# Side-chain swaps in a minibinder against a bacterial DUF1653 protein

A leucine closes the target chain shown here, placing a hydrophobic side chain directly beside an acidic aspartate. The target is a bacterial DUF1653 domain-containing protein, and the binder is a helical minibinder of 80 residues. All structures and binding outcomes described here are computed predictions, not measurements.

Target sequence: MTREIQLYSVYRHFKGNYYYVEDCATDSESGETVVIYRPLYGERRLWVRPLSMFLSAVDRQKYPHAEQEYRFEQIDL

Starting binder sequence: SIDFSAILAGASRSEIEFHMAEAIIGAPVLGNEALYERLKRRYRRSKGMSLDELRRLARSILEEYEAFVEELRRASGLSQ

This is the structural model for those sequences.
Amino acid sequence: MTREIQLYSVYRHFKGNYYYVEDCATDSESGETVVIYRPLYGERRLWVRPLSMFLSAVDRQKYPHAEQEYRFEQIDL
Amino acid sequence: SIDFSAILAGASRSEIEFHMAEAIIGAPVLGNEALYERLKRRYRRSKGMSLDELRRLARSILEEYEAFVEELRRASGLSQ
């Protein structure tokens, strides 16, 4: 199955921090889908990232020992 | 003290879910795995809840988490 984003869900970034996915939106300039998410570690600032980048795999050349295959992986609550 | 009833009264379903997720993940971040497992079990019973039921669950989860945080703060202050 291809990876799909799950809204209203917790994701762990491969560097160890946790994030909550709020929604997706269309970037009015680029037409790309962006993920709207925020940290679960003190700051409540909303961040955006293109969906393809959010779902992308860890760069194994840069991070050969990362424990996750993907940069963000869903945590089932 | 935090008034969770006020925070949750006007909140959308997604905002209520966010507050619960933050508290549940906060437990293991602060080193309390037992609380994490307990809060997850309570959260998992939320399937099919009305918005009012979800608000009550969220209040309960947030209050339990805050009690832990307050206990941790007191322990830290007693060590001074």

In the starting model, binder helix 2 lies across target strand residues V10, Y18, Y20 and R38 and loop residues L40 and R44. Helix 3 meets the target's terminal D76 and L77. Each trial alters the working design, the best binder so far, and is compared with it.

## 1. Y43I

If Y43I were made, binding would probably be severely compromised. Binder Y43, on helix 3, rests against target L77, whereas the isoleucine variant has no reliable bound position. A shorter, branched side chain may fail to cover the leucine as the ring does.

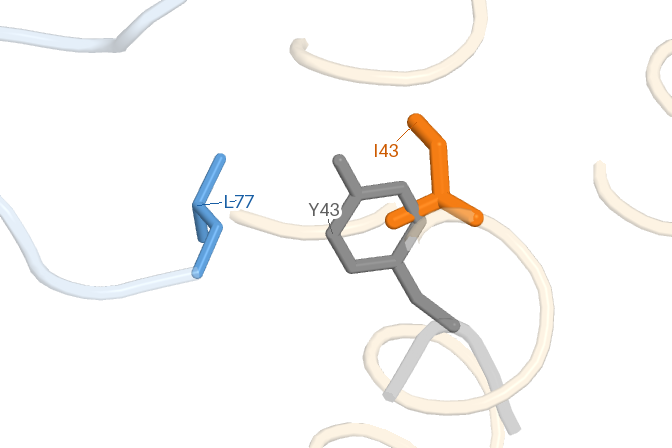
Y43I beside target L77, with the old side chain in gray, the new one in orange and the target in blue. The close-ups each come from a single predicted structure, whose polar contacts are dashed; the text counts only contacts that most of the models share.

## 2. F18E

Once F18E is made, the predicted interaction is greatly undermined. Binder F18, on helix 2, nestles among target Y20, R38, L40 and R44; with glutamate, the binder cannot be placed with confidence. Despite the arginines, this site appears to prefer a broad ring to a negative charge.

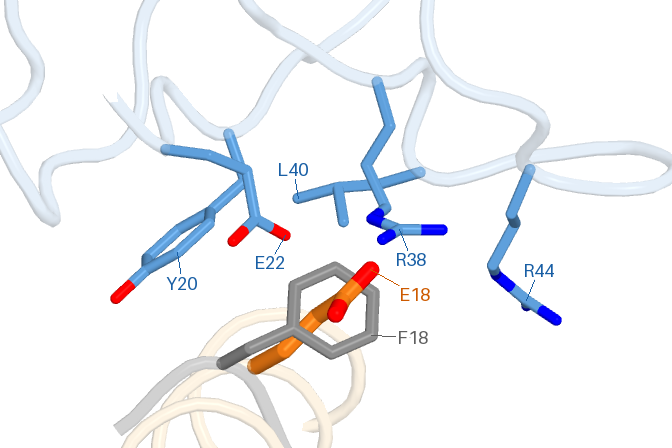
F18E with target Y20, E22, R38, L40 and R44.

## 3. E22I

E22I weakens predicted binding. Binder E22, on helix 2, touches target L40 and forms a salt bridge with target R44. Isoleucine cannot pair with that charge, and no dependable complex emerges, suggesting that the bridge is useful in the context of the starting sequence.

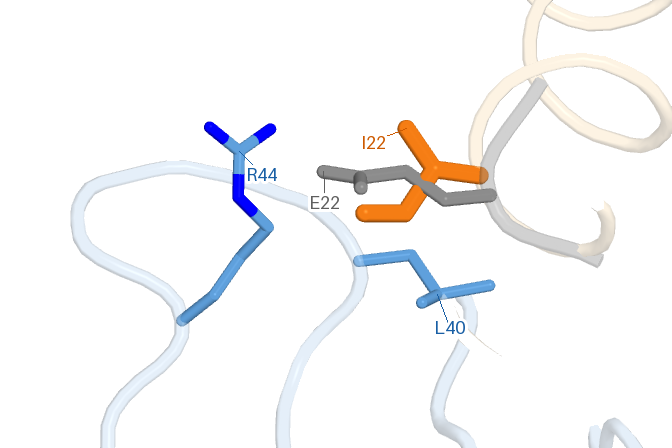
E22I with target L40 and R44.

## 4. Y43A+R44K

If Y43A+R44K were made, binding would probably suffer heavily. Both original helix 3 residues lie against target L77, and binder R44 also hydrogen-bonds to the backbone of target D76 and L77. The variant has no well-defined binding mode. Loss of the ring is a plausible cause given trial 1, but neither swap is tested separately.

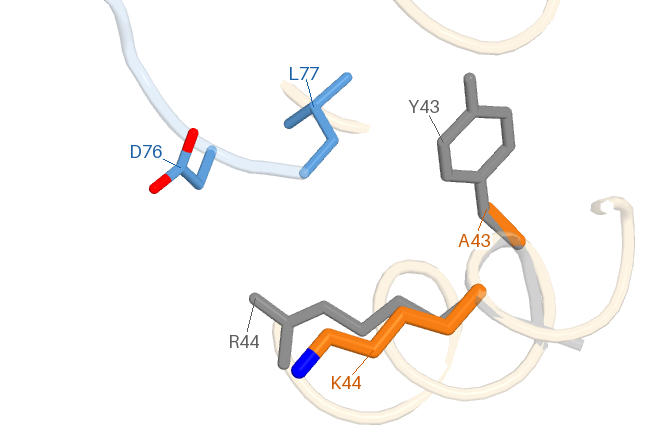
Y43A+R44K laid onto the earlier design's pose, with target D76 and L77.

## 5. K40M

Once K40M is made, the modelled interaction is sharply undermined. Binder K40, on helix 3, leans on target L77, and methionine leaves the binder's placement uncertain. Since methionine could offer similar nonpolar contact, the missing feature may be a positive charge near the acidic end of the target.

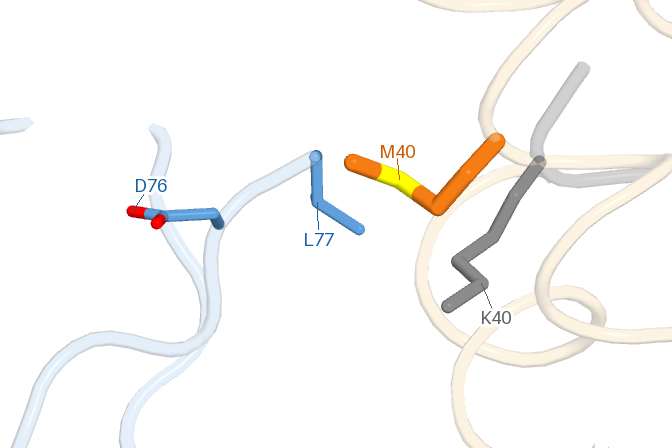
K40M with target D76 and L77.

## 6. F18Y

F18Y has essentially no effect on predicted binding. The tyrosine keeps the ring's contacts with target Y20, R38, L40 and R44 and adds a hydrogen bond to the backbone of target P39. That bond may only repay the cost of removing water from the hydroxyl. The working design retains F18.

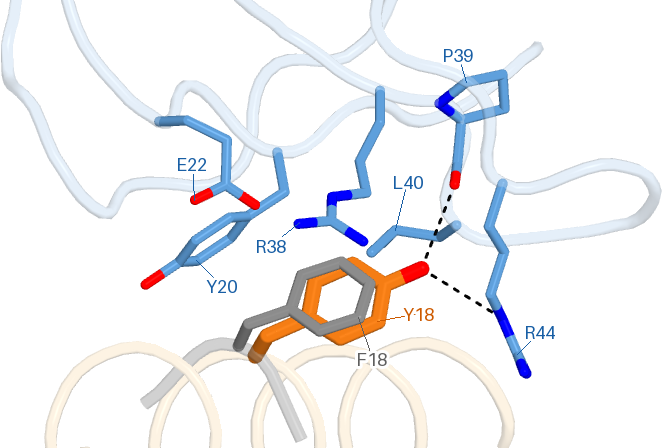
F18Y with target Y20, E22, R38, P39, L40 and R44.

## 7. V29I

If V29I were made, binding would probably be little changed. Either side chain at this helix 2 position meets target Y18, so the extra carbon seems to add little. Elsewhere, binder E22 loses contact with target L40. The swap is not carried forward.

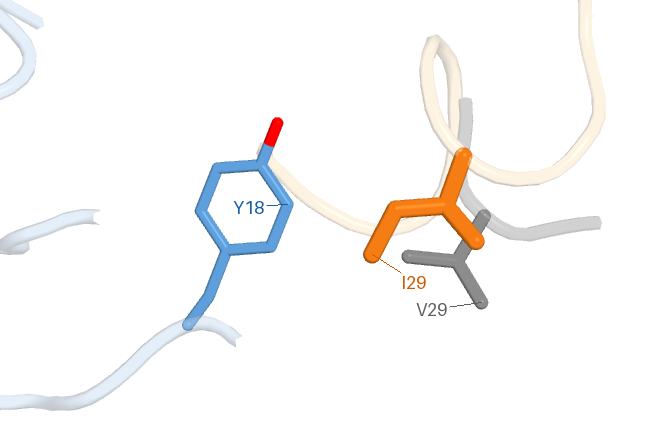
V29I with target Y18.

## 8. Y36R

Once Y36R is made, the computed interaction is badly undermined. Binder Y36, on helix 3, only grazes target I75 and L77, yet the arginine variant cannot be positioned reliably. Such light contacts do not explain the loss; the ring may help to organize the binder's own helices.

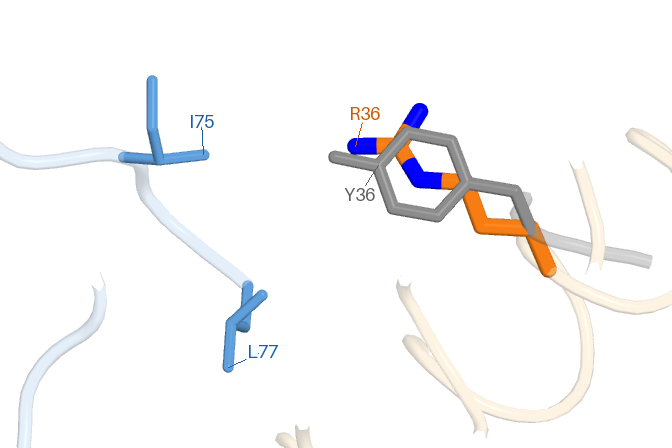
Y36R with target I75 and L77.

## 9. P28L

P28L improves predicted binding. Binder P28, on helix 2, has no persistent contact with the target, whereas leucine reaches target Y18. The gain may come from covering that aromatic surface, from replacing a residue poorly suited to helices, or both. Although binder E22 loses its contact with target L40, P28L enters the working design.

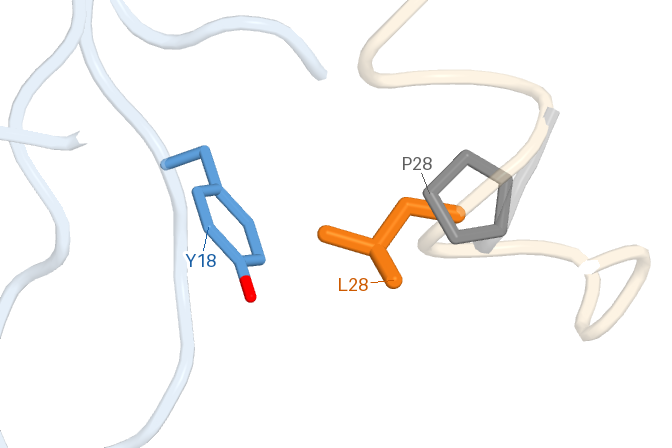
P28L with target Y18.

## 10. I25S

If I25S were made, binding would probably be seriously compromised. Binder I25, on helix 2, fits among target V10, Y18 and L40, and the serine variant yields no convincing complex. A small polar side chain presumably leaves this hydrophobic patch unfilled.

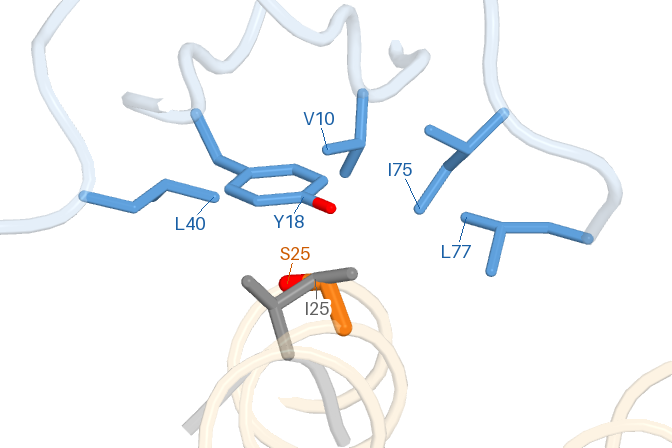
I25S with target V10, Y18, L40, I75 and L77.

## 11. R44M

Once R44M is made in the binder, the predicted interaction is greatly undermined. Arginine lies along target L77 and hydrogen-bonds to the backbone of target D76 and L77, while methionine merely brushes L77. Binder K40 gains a hydrogen bond to the backbone of target D76, which does not compensate. As at binder position 40, a long, positively charged side chain seems to suit this end of the target.

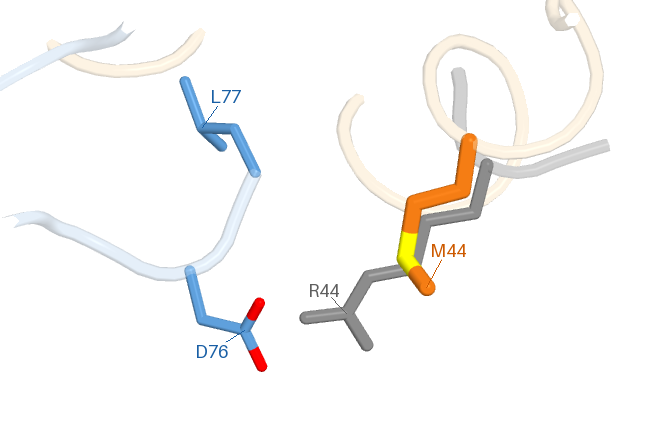
R44M with target D76 and L77.

## 12. E17I

E17I improves modelled binding. Binder E17, on helix 2, scarcely reaches target Y20, whereas isoleucine settles against target Y8 and Y20. Binder S14 also gains hydrogen bonds to Y20 through its own backbone and side chain, while binder A21 loses contact with that ring. A nonpolar neighbour probably suits these tyrosines better and may let the helix seat differently. E17I joins P28L in the working design.

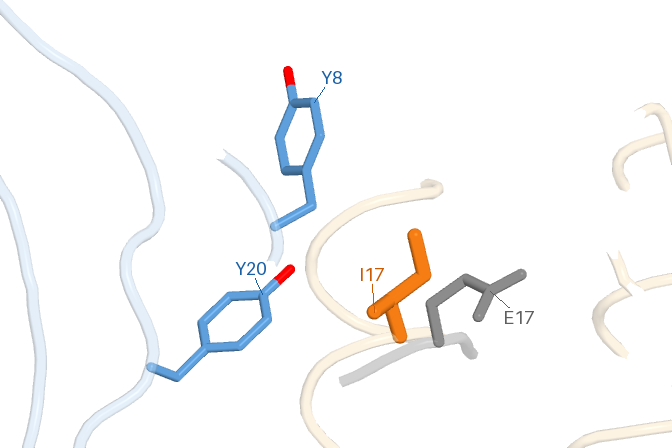
E17I with target Y8 and Y20.

## 13. S14K+L28F

If S14K+L28F were made, binding would probably be much poorer. On helix 2, binder S14 touches target Y8 and hydrogen-bonds to target Y20, while binder L28 covers target Y18. With both side chains enlarged, no trustworthy bound arrangement is found. Crowding or lost hydrogen bonds could be responsible, but this trial cannot apportion the effect.

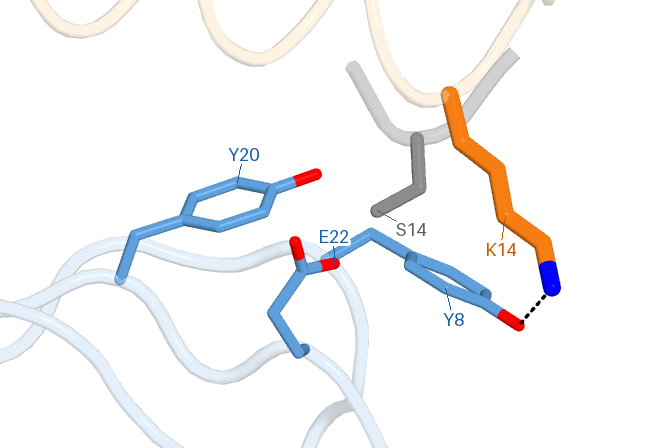
S14K with target Y8, Y20 and E22.

## 14. D52E

Once D52E is made, the predicted interaction stays about as it is in the working design. Neither residue at this helix 4 position makes lasting contact with the target, and the charge is conserved, which likely accounts for the result. D52 is retained.

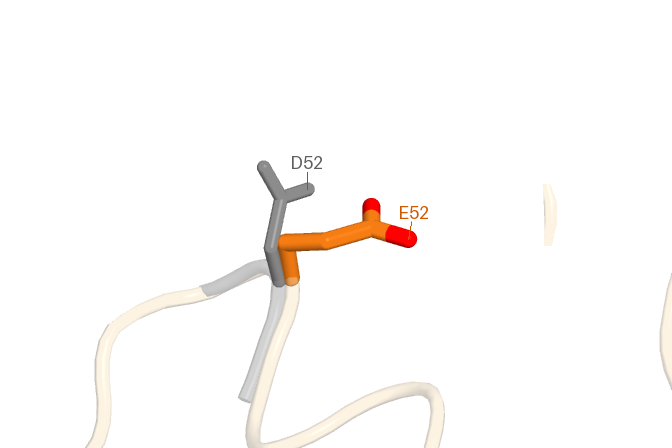
D52E, with no target residue close enough to be drawn.

## 15. S14K

S14K greatly weakens predicted binding. Lysine still touches target Y8 and now hydrogen-bonds to it, but the serine's bonds to target Y20 disappear. Binder I17 also parts from Y20, and binder F18 from target R44, although binder A21 returns to Y20. The longer side chain apparently displaces helix 2. This swap could suffice to explain trial 13, leaving the effect of L28F unknown.

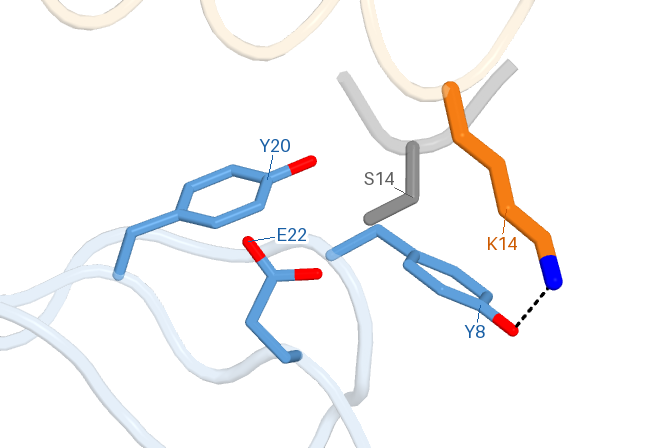
S14K with target Y8, Y20 and E22.

## 16. E22I+R44K

If E22I+R44K were made, binding would probably be improved. Binder I22 replaces the salt bridge to target R44 with packing against the same residue. Binder K44 stays against target L77 and keeps a positive charge, but lacks the arginine's hydrogen bonds to the target backbone. Binder A21 gains contact with target L40, and both swaps are carried forward.

Neither swap can take the credit alone. E22I is unfavorable in trial 3, so its effect may depend on R44K or on the P28L and E17I now present.

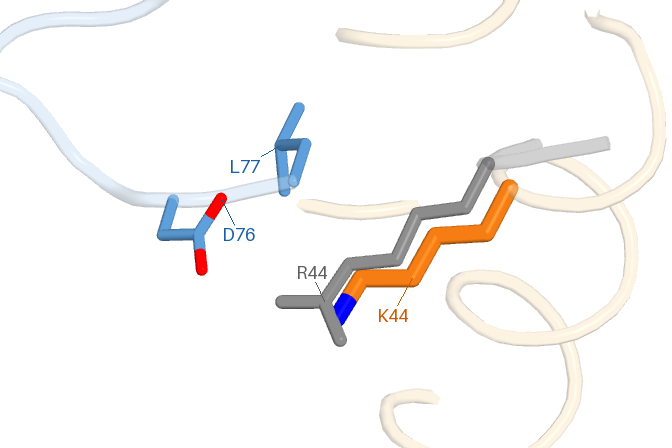
R44K with target D76 and L77.

## Final design

The best design overall carries E17I+E22I+P28L+R44K. It is predicted to bind far better than the starting sequence, and its interface is modelled with confidence.

Final binder sequence: SIDFSAILAGASRSEIIFHMAIAIIGALVLGNEALYERLKRRYKRSKGMSLDELRRLARSILEEYEAFVEELRRASGLSQ

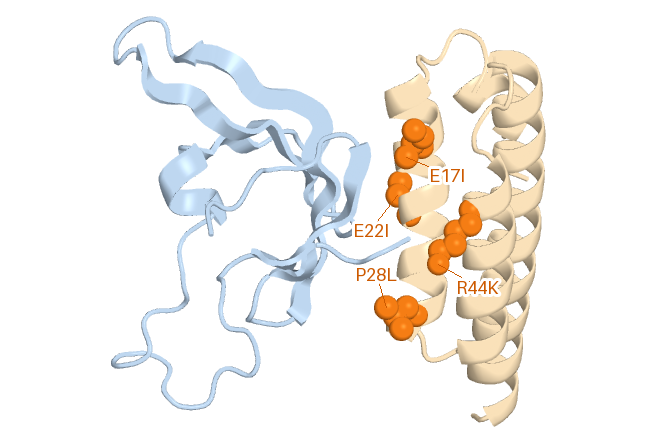
The whole final complex, with the target in pale blue, the binder in pale orange and the side chains that differ from the start as orange spheres.

## What the target wants from a binder

Along binder helix 2, the predictions favor a largely hydrophobic face. Its core is an aromatic ring at position 18, either phenylalanine or tyrosine, and isoleucine at 25 against target V10, Y18 and L40. Aliphatic residues extend this face, with I17 on target Y20, and L28 and either valine or isoleucine at 29 on target Y18. Serine at 14 supplies hydrogen bonds to target Y20. Isoleucine at 22 is favored only in the final combination.

On binder helix 3, the predictions favor surrounding target L77 with tyrosine at 43 and long, positively charged side chains at 40 and 44, while keeping Y36. They disfavor methionine at 40 or 44, loss of the ring at 36 or 43, glutamate at 18, serine at 25 and lysine at 14.